Interviewer: The target is a DUF5606 domain-containing protein from Porphyromonas, with this sequence: MKLTDVISISGKPGLFKLINRTRAPFTAEDLESGRKQPLFARDNIVSLADISIYTEEGDKPLAEVFEEIKAKYPEIVADEAAIIADKTKLRGWMAEVLPIYDKERVHDSDIKKLVKWYNILRKAGMEAFVVQEDDQTTAQE

The starting minibinder is: NVKELIKAIKKLLKKVKKFLKKAKKKGFPYFYIMMLESILLILANIYGKLKKKEGYNFEELKKEYEYLEEAFKEIEEISKKRPKKNKYI

Predicted structure:
Amino acid sequence: MKLTDVISISGKPGLFKLINRTRAPFTAEDLESGRKQPLFARDNIVSLADISIYTEEGDKPLAEVFEEIKAKYPEIVADEAAIIADKTKLRGWMAEVLPIYDKERVHDSDIKKLVKWYNILRKAGMEAFVVQEDDQTTAQE
Amino acid sequence: NVKELIKAIKKLLKKVKKFLKKAKKKGFPYFYIMMLESILLILANIYGKLKKKEGYNFEELKKEYEYLEEAFKEIEEISKKRPKKNKYI
């Protein structure tokens, strides 16, 4: 499973993976429940590959932010609930994992979504968020 | 009927190919680029099955075509209104 296969659907909590793109209708699976549903273009769908986060150095792709979270939290963020419940802990956690985040443009709800999404993806077995093809070429020759 | 579906698929293939080329140049969101590429692939597969005149269920292929036509129309409408925001809200 690659991050390019993961979507968010507006009005639906959680994350979904694209399945069965070789036949119509396109379908998605809820990463938490395993429930499957058909997809329609009108469902206000966003791939996580299209998402970025505001930083002081410009927009940073979500995949790169997830790699920075993983560097600090190699498995899951076990205290997610405590972090989400307290604005000071939430902002402190964000500053820990992405010190350069744009504090004015990144809202509390965005940070809550970020930590929740990280844990959903790790629980679903995602180990790498950025695919580095250049790192593989010299090893195969 | 099979001949009319073949004709419709060929017309839709041309429309989707042309739109996809423009969408890539304009930097349309990755999700929709991927959907357009999948639509092309599936349409080509349906076309191939219909041309062989065997090993297919016509009503299933017709339903697939109808889904793909509607998906393409919705993507066209989305592109006219505005691209999706590149944010997680």
């Amino acid at each position: 499973m690659k991050l390019t296969d993961v979507i968010s659907i507006s009005g639906k909590p959680g994350l979904f993976k694209l399945i069965n793109r070789t036949r119509a209708p396109f379908t998605a699976e809820d990463l938490e429940s395993g429930r499957k549903q058909p997809l329609f273009a009108r469902d206000n769908i966003v791939s996580l590959a299209d998402i970025s986060i505001y930083t002081e150095e410009g927009d940073k792709p979500l995949a790169e932010v997830f790699e920075e979270i993983k560097a600090k939290y190699p498995e899951i963020v076990a205290d997610e609930a405590a972090i989400i419940a307290d604005k000071t802990k939430l902002r402190g956690w964000m500053a820990e994992v992405l010190p350069i985040y744009d504090k004015e443009r990144v809202h509390d709800s965005d940070i809550k979504k970020l930590v929740k999404w990280y844990n959903i993806l790790r629980k679903a077995g995602m180990e790498a968020f950025v695919v580095q093809e250049d790192d593989q070429t010299t090893a195969q020759e | 009927n099979v001949k009319e579906l073949i004709k419709a698929i060929k017309k839709l293939l041309k429309k989707v190919k042309k739109f996809l080329k423009k969408a890539k140049k304009k930097g349309f969101p990755y999700f929709y680029i991927m959907m357009l590429e999948s639509i092309l692939l599936i349409l080509a597969n349906i076309y191939g099955k219909l041309k062989k005149k065997e090993g297919y269920n016509f009503e299933e292929l017709k339903k697939e075509y109808e889904y793909l036509e509607e998906a393409f129309k919705e993507i066209e409408e989305i592109s006219k209104k505005r691209p999706k925001k590149n944010k997680y809200i």

Designer: All structures and outcomes here are computed predictions, not assay measurements.

Interviewer: The first mutant is Ile89→Leu, at the tip of the binder's tail, where isoleucine touches target Asp110. What happens?

Designer: It ranks about the same, so the starting design stays. Leucine also reaches target Ile53 and Leu114, hydrophobic partners that should suit it, but they bring no predicted gain.

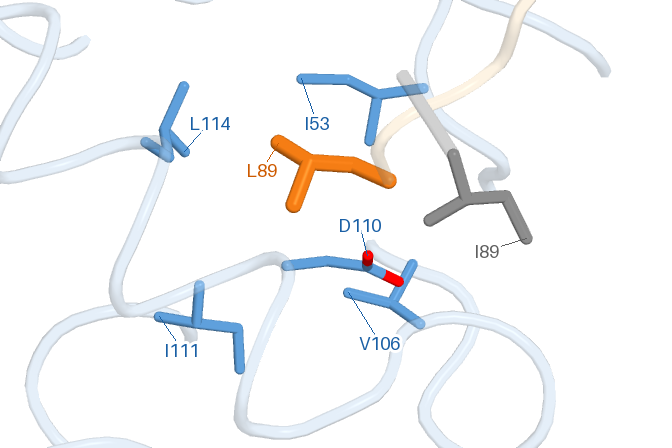
Ile89→Leu near target Ile53, Asp110 and Leu114, with the old binder laid onto the new pose, the old side chain gray, the new orange and target residues blue. Throughout, dashed lines are the polar contacts of just the one model drawn; the text counts only contacts that most of the models share.

Interviewer: What about Met34→Val with Ile75→Glu? In the binder's second helix, Met34 lies against target Leu18 and Arg21; in its third, Ile75 grazes target Ala41.

Designer: The calculation disfavors the pair, and it is dropped. Valine keeps Arg21 but loses Leu18, while glutamate finds no stable partner. Shorter reach or the added charge could be responsible.

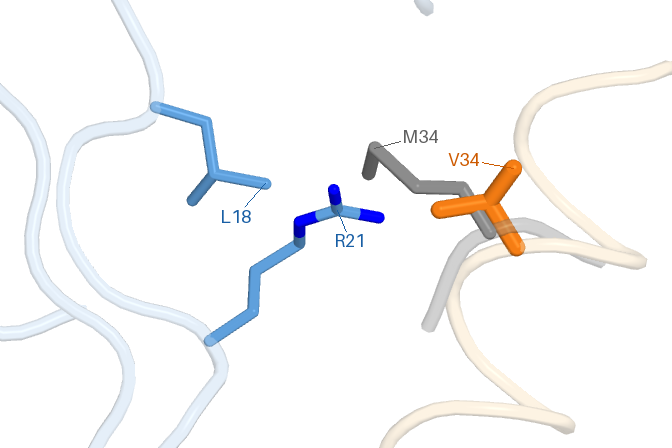
Met34→Val with target Leu18 and Arg21.

Interviewer: Next is Tyr67→Phe with Ile89→Val. Tyr67, in the third helix, covers target Ala24, Pro25, Phe26 and Phe40 and hydrogen-bonds to the backbone of Phe26 and Leu39. Ile89 touches Asp110.

Designer: Computed binding holds about steady, and neither is kept. Phenylalanine retains only Ala24, and valine shifts to target Ile51. New contacts elsewhere, such as binder Phe31 with target Leu39, may offset the losses.

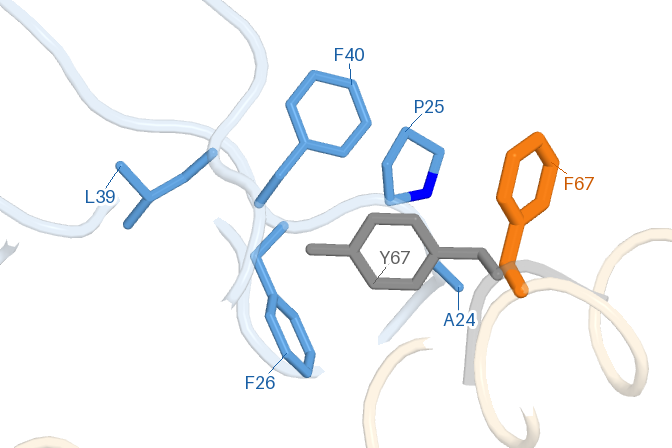
Tyr67→Phe with target Ala24, Pro25, Phe26, Leu39 and Phe40.

Interviewer: And Glu64→Gln with Asn86→Leu? Glu64, in the third helix, touches target Ala24 and forms a salt bridge with target Arg23. Asn86, in the tail, has no consistent partner.

Designer: Predicted affinity hardly moves, so the starting design remains. Glutamine keeps Ala24 without the salt bridge, and leucine only brushes target Asp50. That bridge seems dispensable.

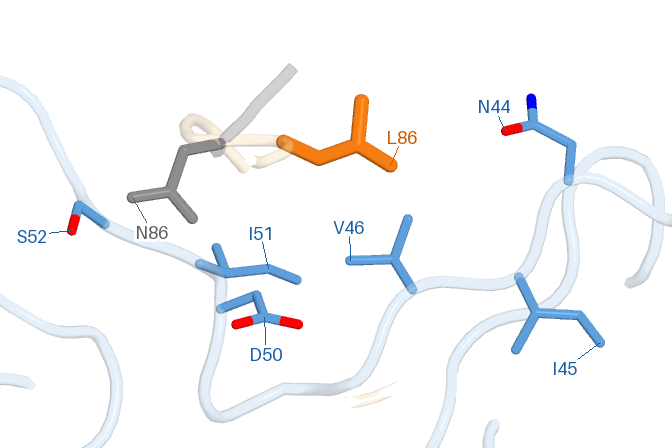
Asn86→Leu with target Val46, Asp50, Ile51 and Ser52.

Interviewer: How does Ile39→Leu with Ile89→Val fare? Ile39, in the second helix, rests against target Phe26, and Ile89 against Asp110.

Designer: It ranks level and is set aside. Leucine preserves the hydrophobic contact with Phe26. Valine meets target Ile51, Ile53, Asp110 and Lys113, with a backbone hydrogen bond to Ser52. The contacts don't explain why this earns nothing.

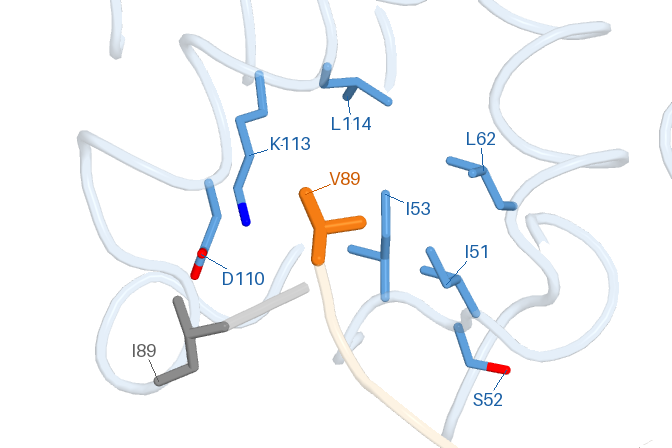
Ile89→Val near target Ile51, Ser52, Ile53, Asp110 and Lys113, with the old binder laid onto the new pose.

Interviewer: Consider Tyr30→Thr. This second-helix tyrosine touches target Thr4, and its backbone hydrogen-bonds to target Asp50.

Designer: Predicted affinity increases, making this the best design so far. Threonine sits against target Ser47, keeps the backbone bond and adds a side-chain hydrogen bond to Asp50. A short hydroxyl side chain probably fits this polar spot better than a bulky ring. Nearby, binder Tyr32 gains contact with target Ala41.

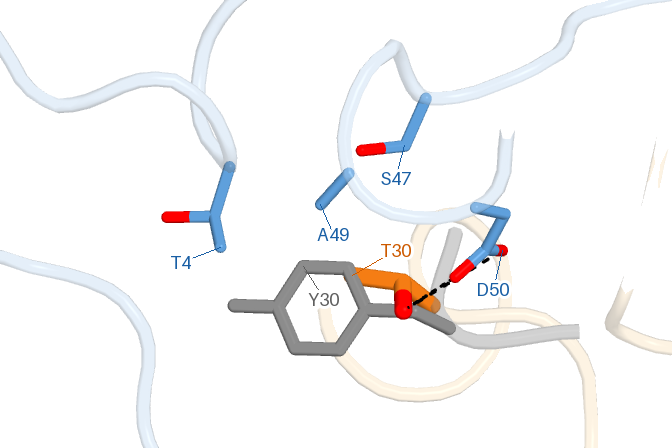
Tyr30→Thr with target Thr4, Ser47 and Asp50.

Interviewer: On that design, what about Tyr32→Phe with Lys85→Arg? Tyr32 touches target Ala41 and hydrogen-bonds to its backbone, while Lys85, in the tail, lies against target Asp50.

Designer: Computed binding goes down, so both are discarded. Arginine forms a salt bridge with Asp50, but phenylalanine, lacking the hydroxyl, loses its hydrogen bond and scarcely reaches Ala41. That loss is the likelier cause.

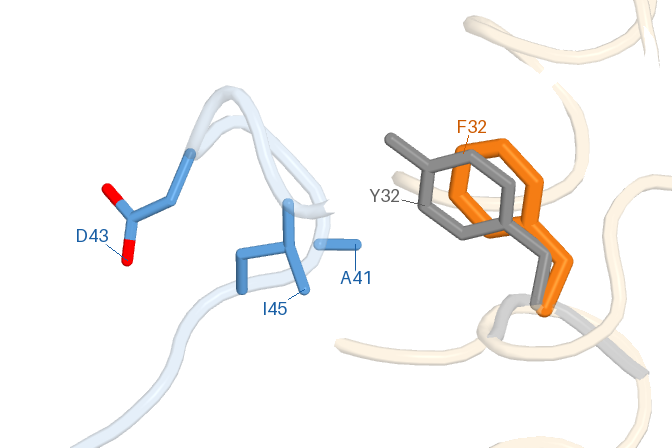
Tyr32→Phe with target Ala41, Asp43 and Ile45.

Interviewer: Ile89→Leu returns, now alongside Thr30. Here isoleucine contacts target Ile53, Asp110, Leu114 and Trp117 and pairs with the Ser52 backbone.

Designer: The calculation has no real preference, and isoleucine stays. Leucine keeps those partners and adds target Ile51 and Lys113, including a backbone hydrogen bond to the latter. Either side chain seems to fill this largely hydrophobic site adequately.

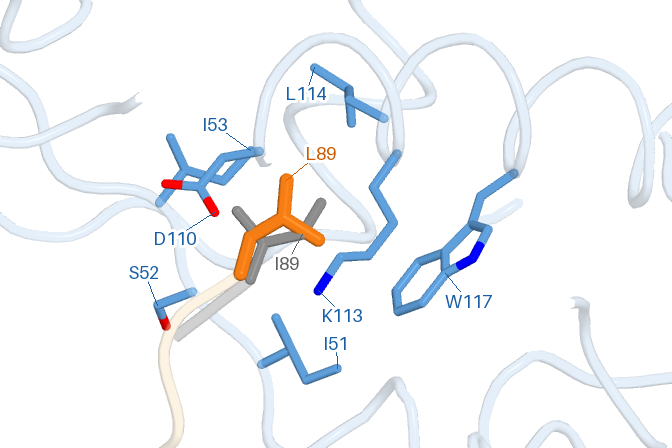
Ile89→Leu with target Ile51, Ser52, Ile53, Asp110, Lys113, Leu114 and Trp117.

Interviewer: What of Ala71→Val with Glu74→Asp, both in the third helix? Ala71 grazes target Ala41. Glu74 touches Ala41 and forms a salt bridge with target Arg42.

Designer: This mutant ranks better and becomes the best design so far. Valine reaches target Phe26, while aspartate gives up Ala41 but keeps the salt bridge. Extra hydrophobic cover for Phe26 is a plausible reason, though neither replacement can be credited alone.

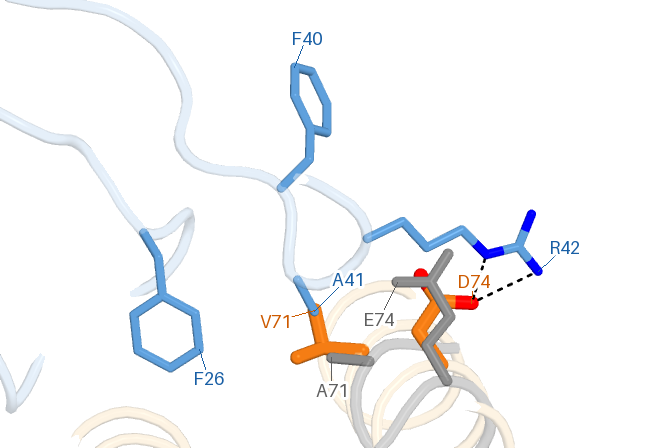
Ala71→Val and Glu74→Asp with target Phe26, Phe40, Ala41 and Arg42.

Interviewer: And Ile89→Leu on this background? Isoleucine has its previous partners, plus a contact and a backbone hydrogen bond with target Lys113.

Designer: Predicted affinity is essentially unchanged, so it isn't adopted. Leucine preserves all those interactions and adds target Ile51, again suggesting that the two shapes are interchangeable here.

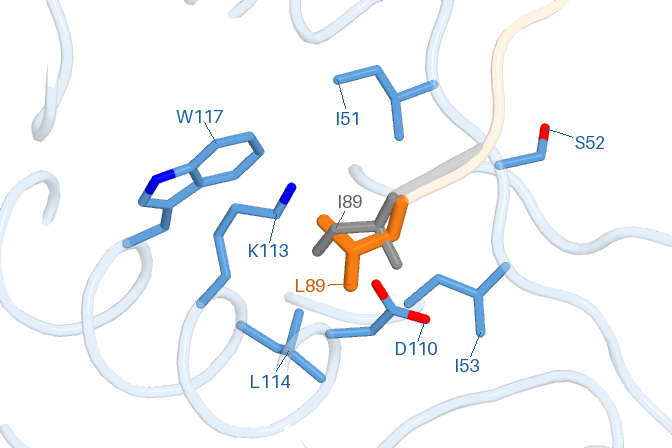
Ile89→Leu with target Ile51, Ile53, Lys113, Leu114 and Trp117.

Interviewer: Take Phe31→Leu with Glu64→Asp. Phe31, in the second helix, nestles among target Ile7, Leu39 and Ile45, and Glu64 touches target Ala24.

Designer: Computed binding goes down sharply, and the pair is dropped. Leucine holds only Ile45, while aspartate keeps Ala24. Binder Leu68 and Val71 also lose target Phe26. The hydrophobic patch probably needs the ring's breadth, although the aspartate may contribute to the drop.

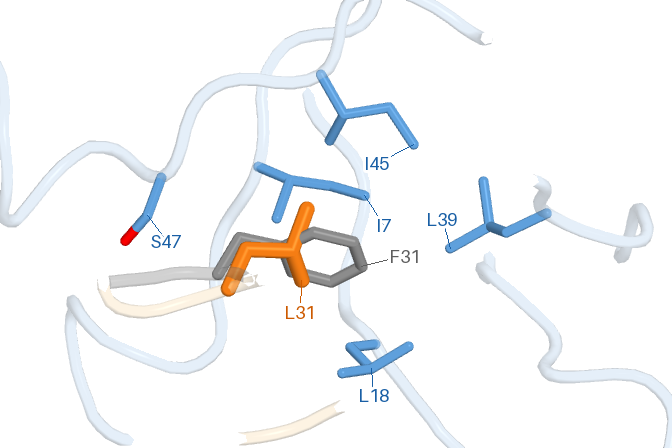
Phe31→Leu with target Ile7, Leu18, Leu39 and Ile45.

Interviewer: How about Tyr67→Met with Ile75→Leu? Tyr67 now covers target Ala24, Pro25 and Phe26, hydrogen-bonding to the Phe26 backbone. Ile75 skims target Ala41.

Designer: The calculation strongly disfavors them, and neither is kept. Leucine settles against Ala41, but methionine retains just Ala24 and Pro25. Since the earlier phenylalanine mutant holds level without the hydrogen bond, losing the aromatic ring may matter more than losing the hydroxyl. Leu75 could share the blame.

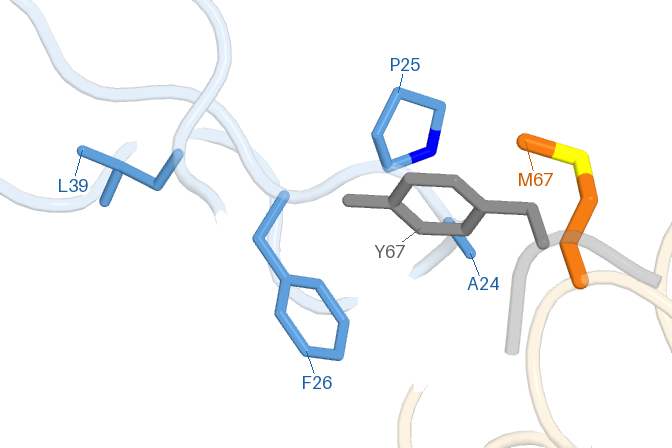
Tyr67→Met with target Ala24, Pro25, Phe26 and Leu39.

Interviewer: Now Tyr32→Phe comes with Ile89→Leu. Tyr32 touches target Ala41 and hydrogen-bonds to the backbone of Ala41 and Asp43. Ile89 occupies its site by target Ile53, Leu114 and Trp117.

Designer: It ranks worse, leaving the best design so far in place. Phenylalanine loses its hydrogen bonds and most of its contact. Leucine stays seated, though without the hydrogen bond to target Lys113. Because Leu89 alone is neutral on this design, the missing tyrosine hydroxyl is the likely cause.

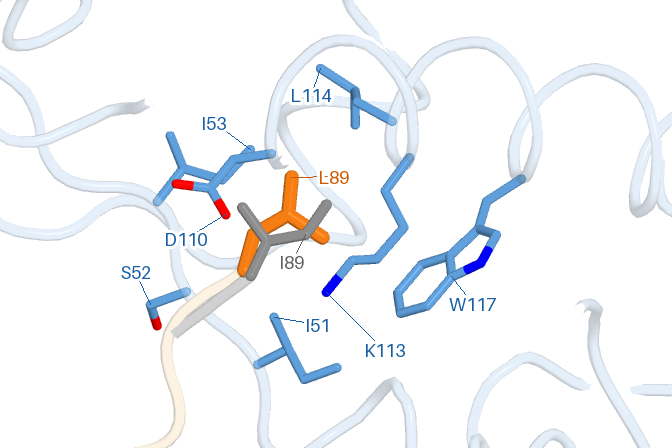
Ile89→Leu with target Ser52, Ile53, Lys113, Leu114 and Trp117.

Interviewer: What does Tyr88→Phe do? This tail tyrosine lies across target Ser52, Tyr54 and Asp59 and hydrogen-bonds to Asp59.

Designer: Computed binding stays much the same, and tyrosine is retained. Phenylalanine keeps those neighbors without the hydrogen bond. This hydroxyl apparently adds little, perhaps because water can satisfy Asp59 just as well.

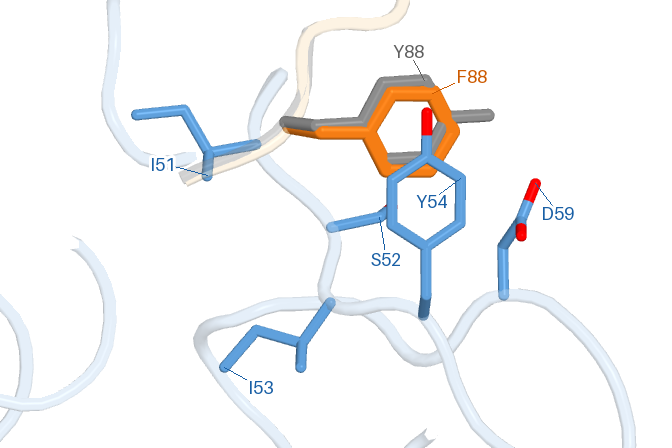
Tyr88→Phe with target Ser52, Tyr54 and Asp59.

Interviewer: Next is Met35→Leu with Lys85→Arg. Met35, in the second helix, contacts target Phe26, Leu39 and Ala41, and Lys85 contacts target Asp50.

Designer: The pair is computed to be favorable, giving a new best design so far. Leucine touches only Phe26, and arginine rests against Asp50, this time without a salt bridge. The contacts don't explain the gain. Leucine's lower flexibility might help, but the replacements can't be separated.

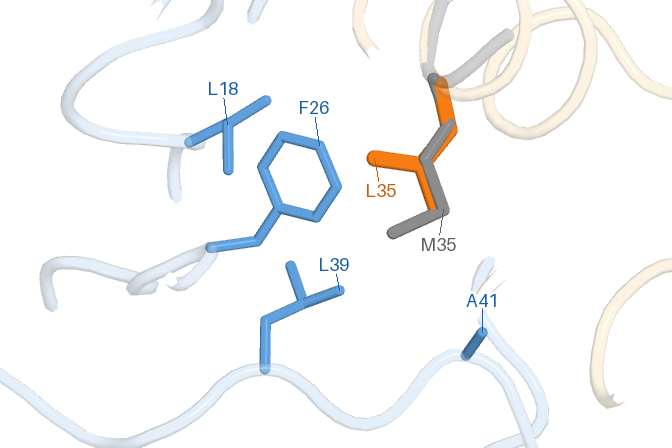
Met35→Leu with target Leu18, Phe26, Leu39 and Ala41.

Interviewer: And Glu64→Ser with Tyr67→Glu? Glu64 has no lasting target contact at this point, while Tyr67 still covers target Ala24, Pro25 and Phe26 and bonds to the Phe26 backbone.

Designer: Predicted affinity decreases, so both are left behind. Serine brushes Ala24, and glutamate keeps only Pro25. A carboxylate is probably a poor substitute for a ring over this nonpolar loop, although serine's effect isn't isolated.

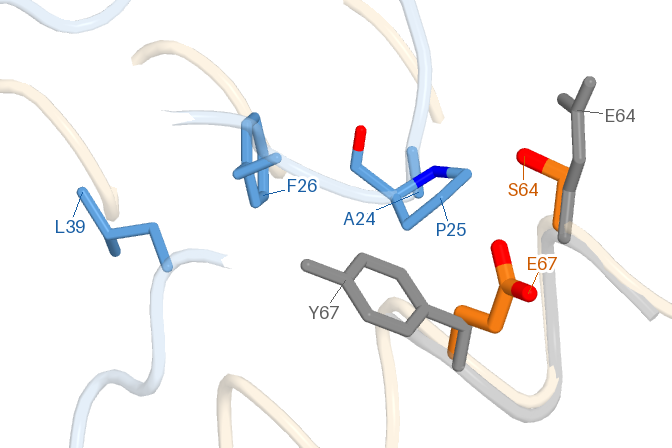
Tyr67→Glu and Glu64→Ser with target Ala24, Pro25, Phe26 and Leu39.

Interviewer: What about Met34→Glu with Asn86→Val? Met34 leans against target Arg21, and Asn86 just reaches target Asp50.

Designer: The ranking is about even, and neither is carried forward. Glutamate forms a salt bridge with Arg21, while valine grazes Asp50 and target Ser52. The cost of pulling charges out of water may cancel what the bridge offers.

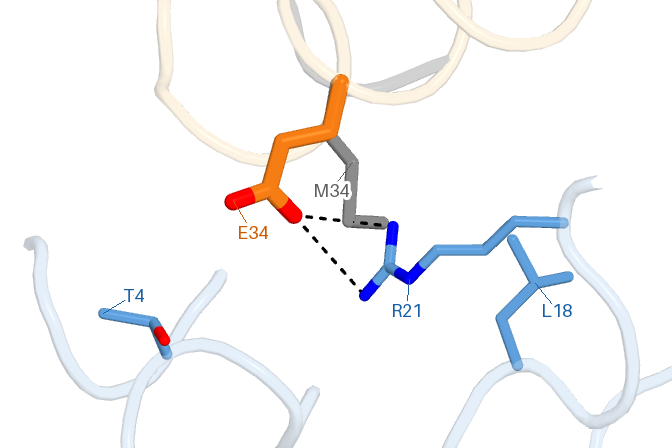
Met34→Glu with target Thr4, Leu18 and Arg21.

Interviewer: How does Ile42→Ser fare? This second-helix isoleucine fits against target Thr22, Arg23 and Phe26.

Designer: It is computed to be unfavorable, so isoleucine stays. Serine keeps Thr22 and hydrogen-bonds to the backbone of target Arg21 and Arg23, but loses Phe26. Binder Tyr32 also lets go of target Ala41. The new polar bonds apparently cannot make up for the lost hydrophobic bulk.

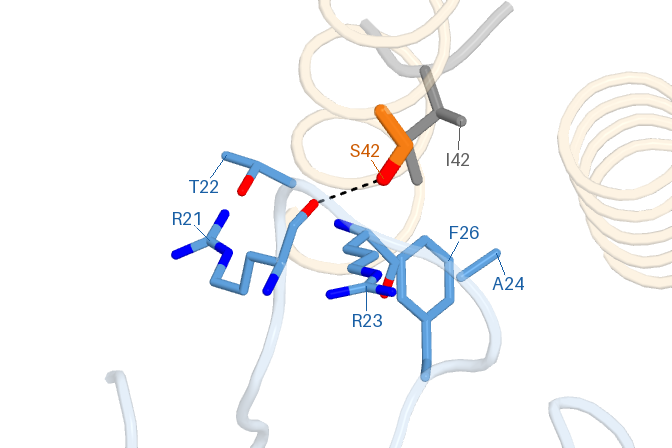
Ile42→Ser with target Arg21, Thr22, Arg23 and Phe26.

Interviewer: Which design is best overall?

Designer: The one carrying Tyr30→Thr, Met35→Leu, Ala71→Val, Glu74→Asp and Lys85→Arg. It ranks far better than the start, and its interface is predicted with confidence. Its sequence is: NVKELIKAIKKLLKKVKKFLKKAKKKGFPTFYIMLLESILLILANIYGKLKKKEGYNFEELKKEYEYLEEVFKDIEEISKKRPKRNKYI

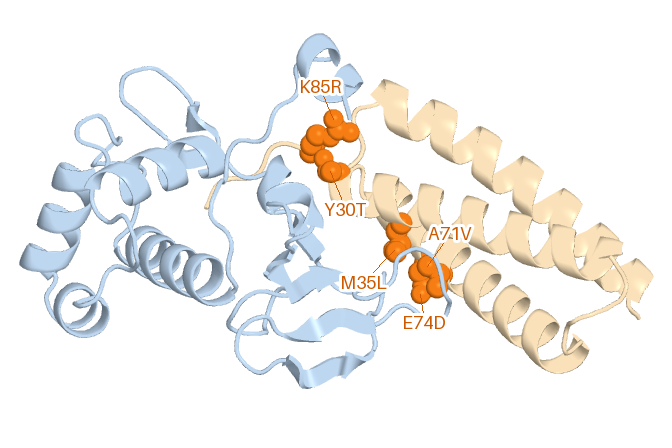
The final complex, with the target pale blue, the binder pale orange and side chains that differ from the start as orange spheres.

Interviewer: So what does this target want from a binder?

Designer: The predictions favor hydrophobic cover around target Phe26, supplied by binder Leu35, Ile39, Ile42, Leu68 and Val71, with an aromatic ring at position 67. They also appear to favor a broad ring at binder position 31, against target Ile7, Leu39 and Ile45.

The preferred polar contacts are specific: binder Thr30 with target Asp50, and the binder Tyr32 hydroxyl with the target backbone at Ala41 and Asp43. An acid at binder position 74 pairs with target Arg42 throughout the improvements. The binder's tail pairs with the backbone around target Ser52 and tolerates tyrosine or phenylalanine at 88 and isoleucine, leucine or valine at 89.

The calculations argue against serine at 42, phenylalanine at 32 and, less certainly because those replacements come in pairs, non-aromatic residues at 31 or 67. An extra salt bridge or hydrogen bond does not reliably raise predicted affinity, especially when it costs hydrophobic contact.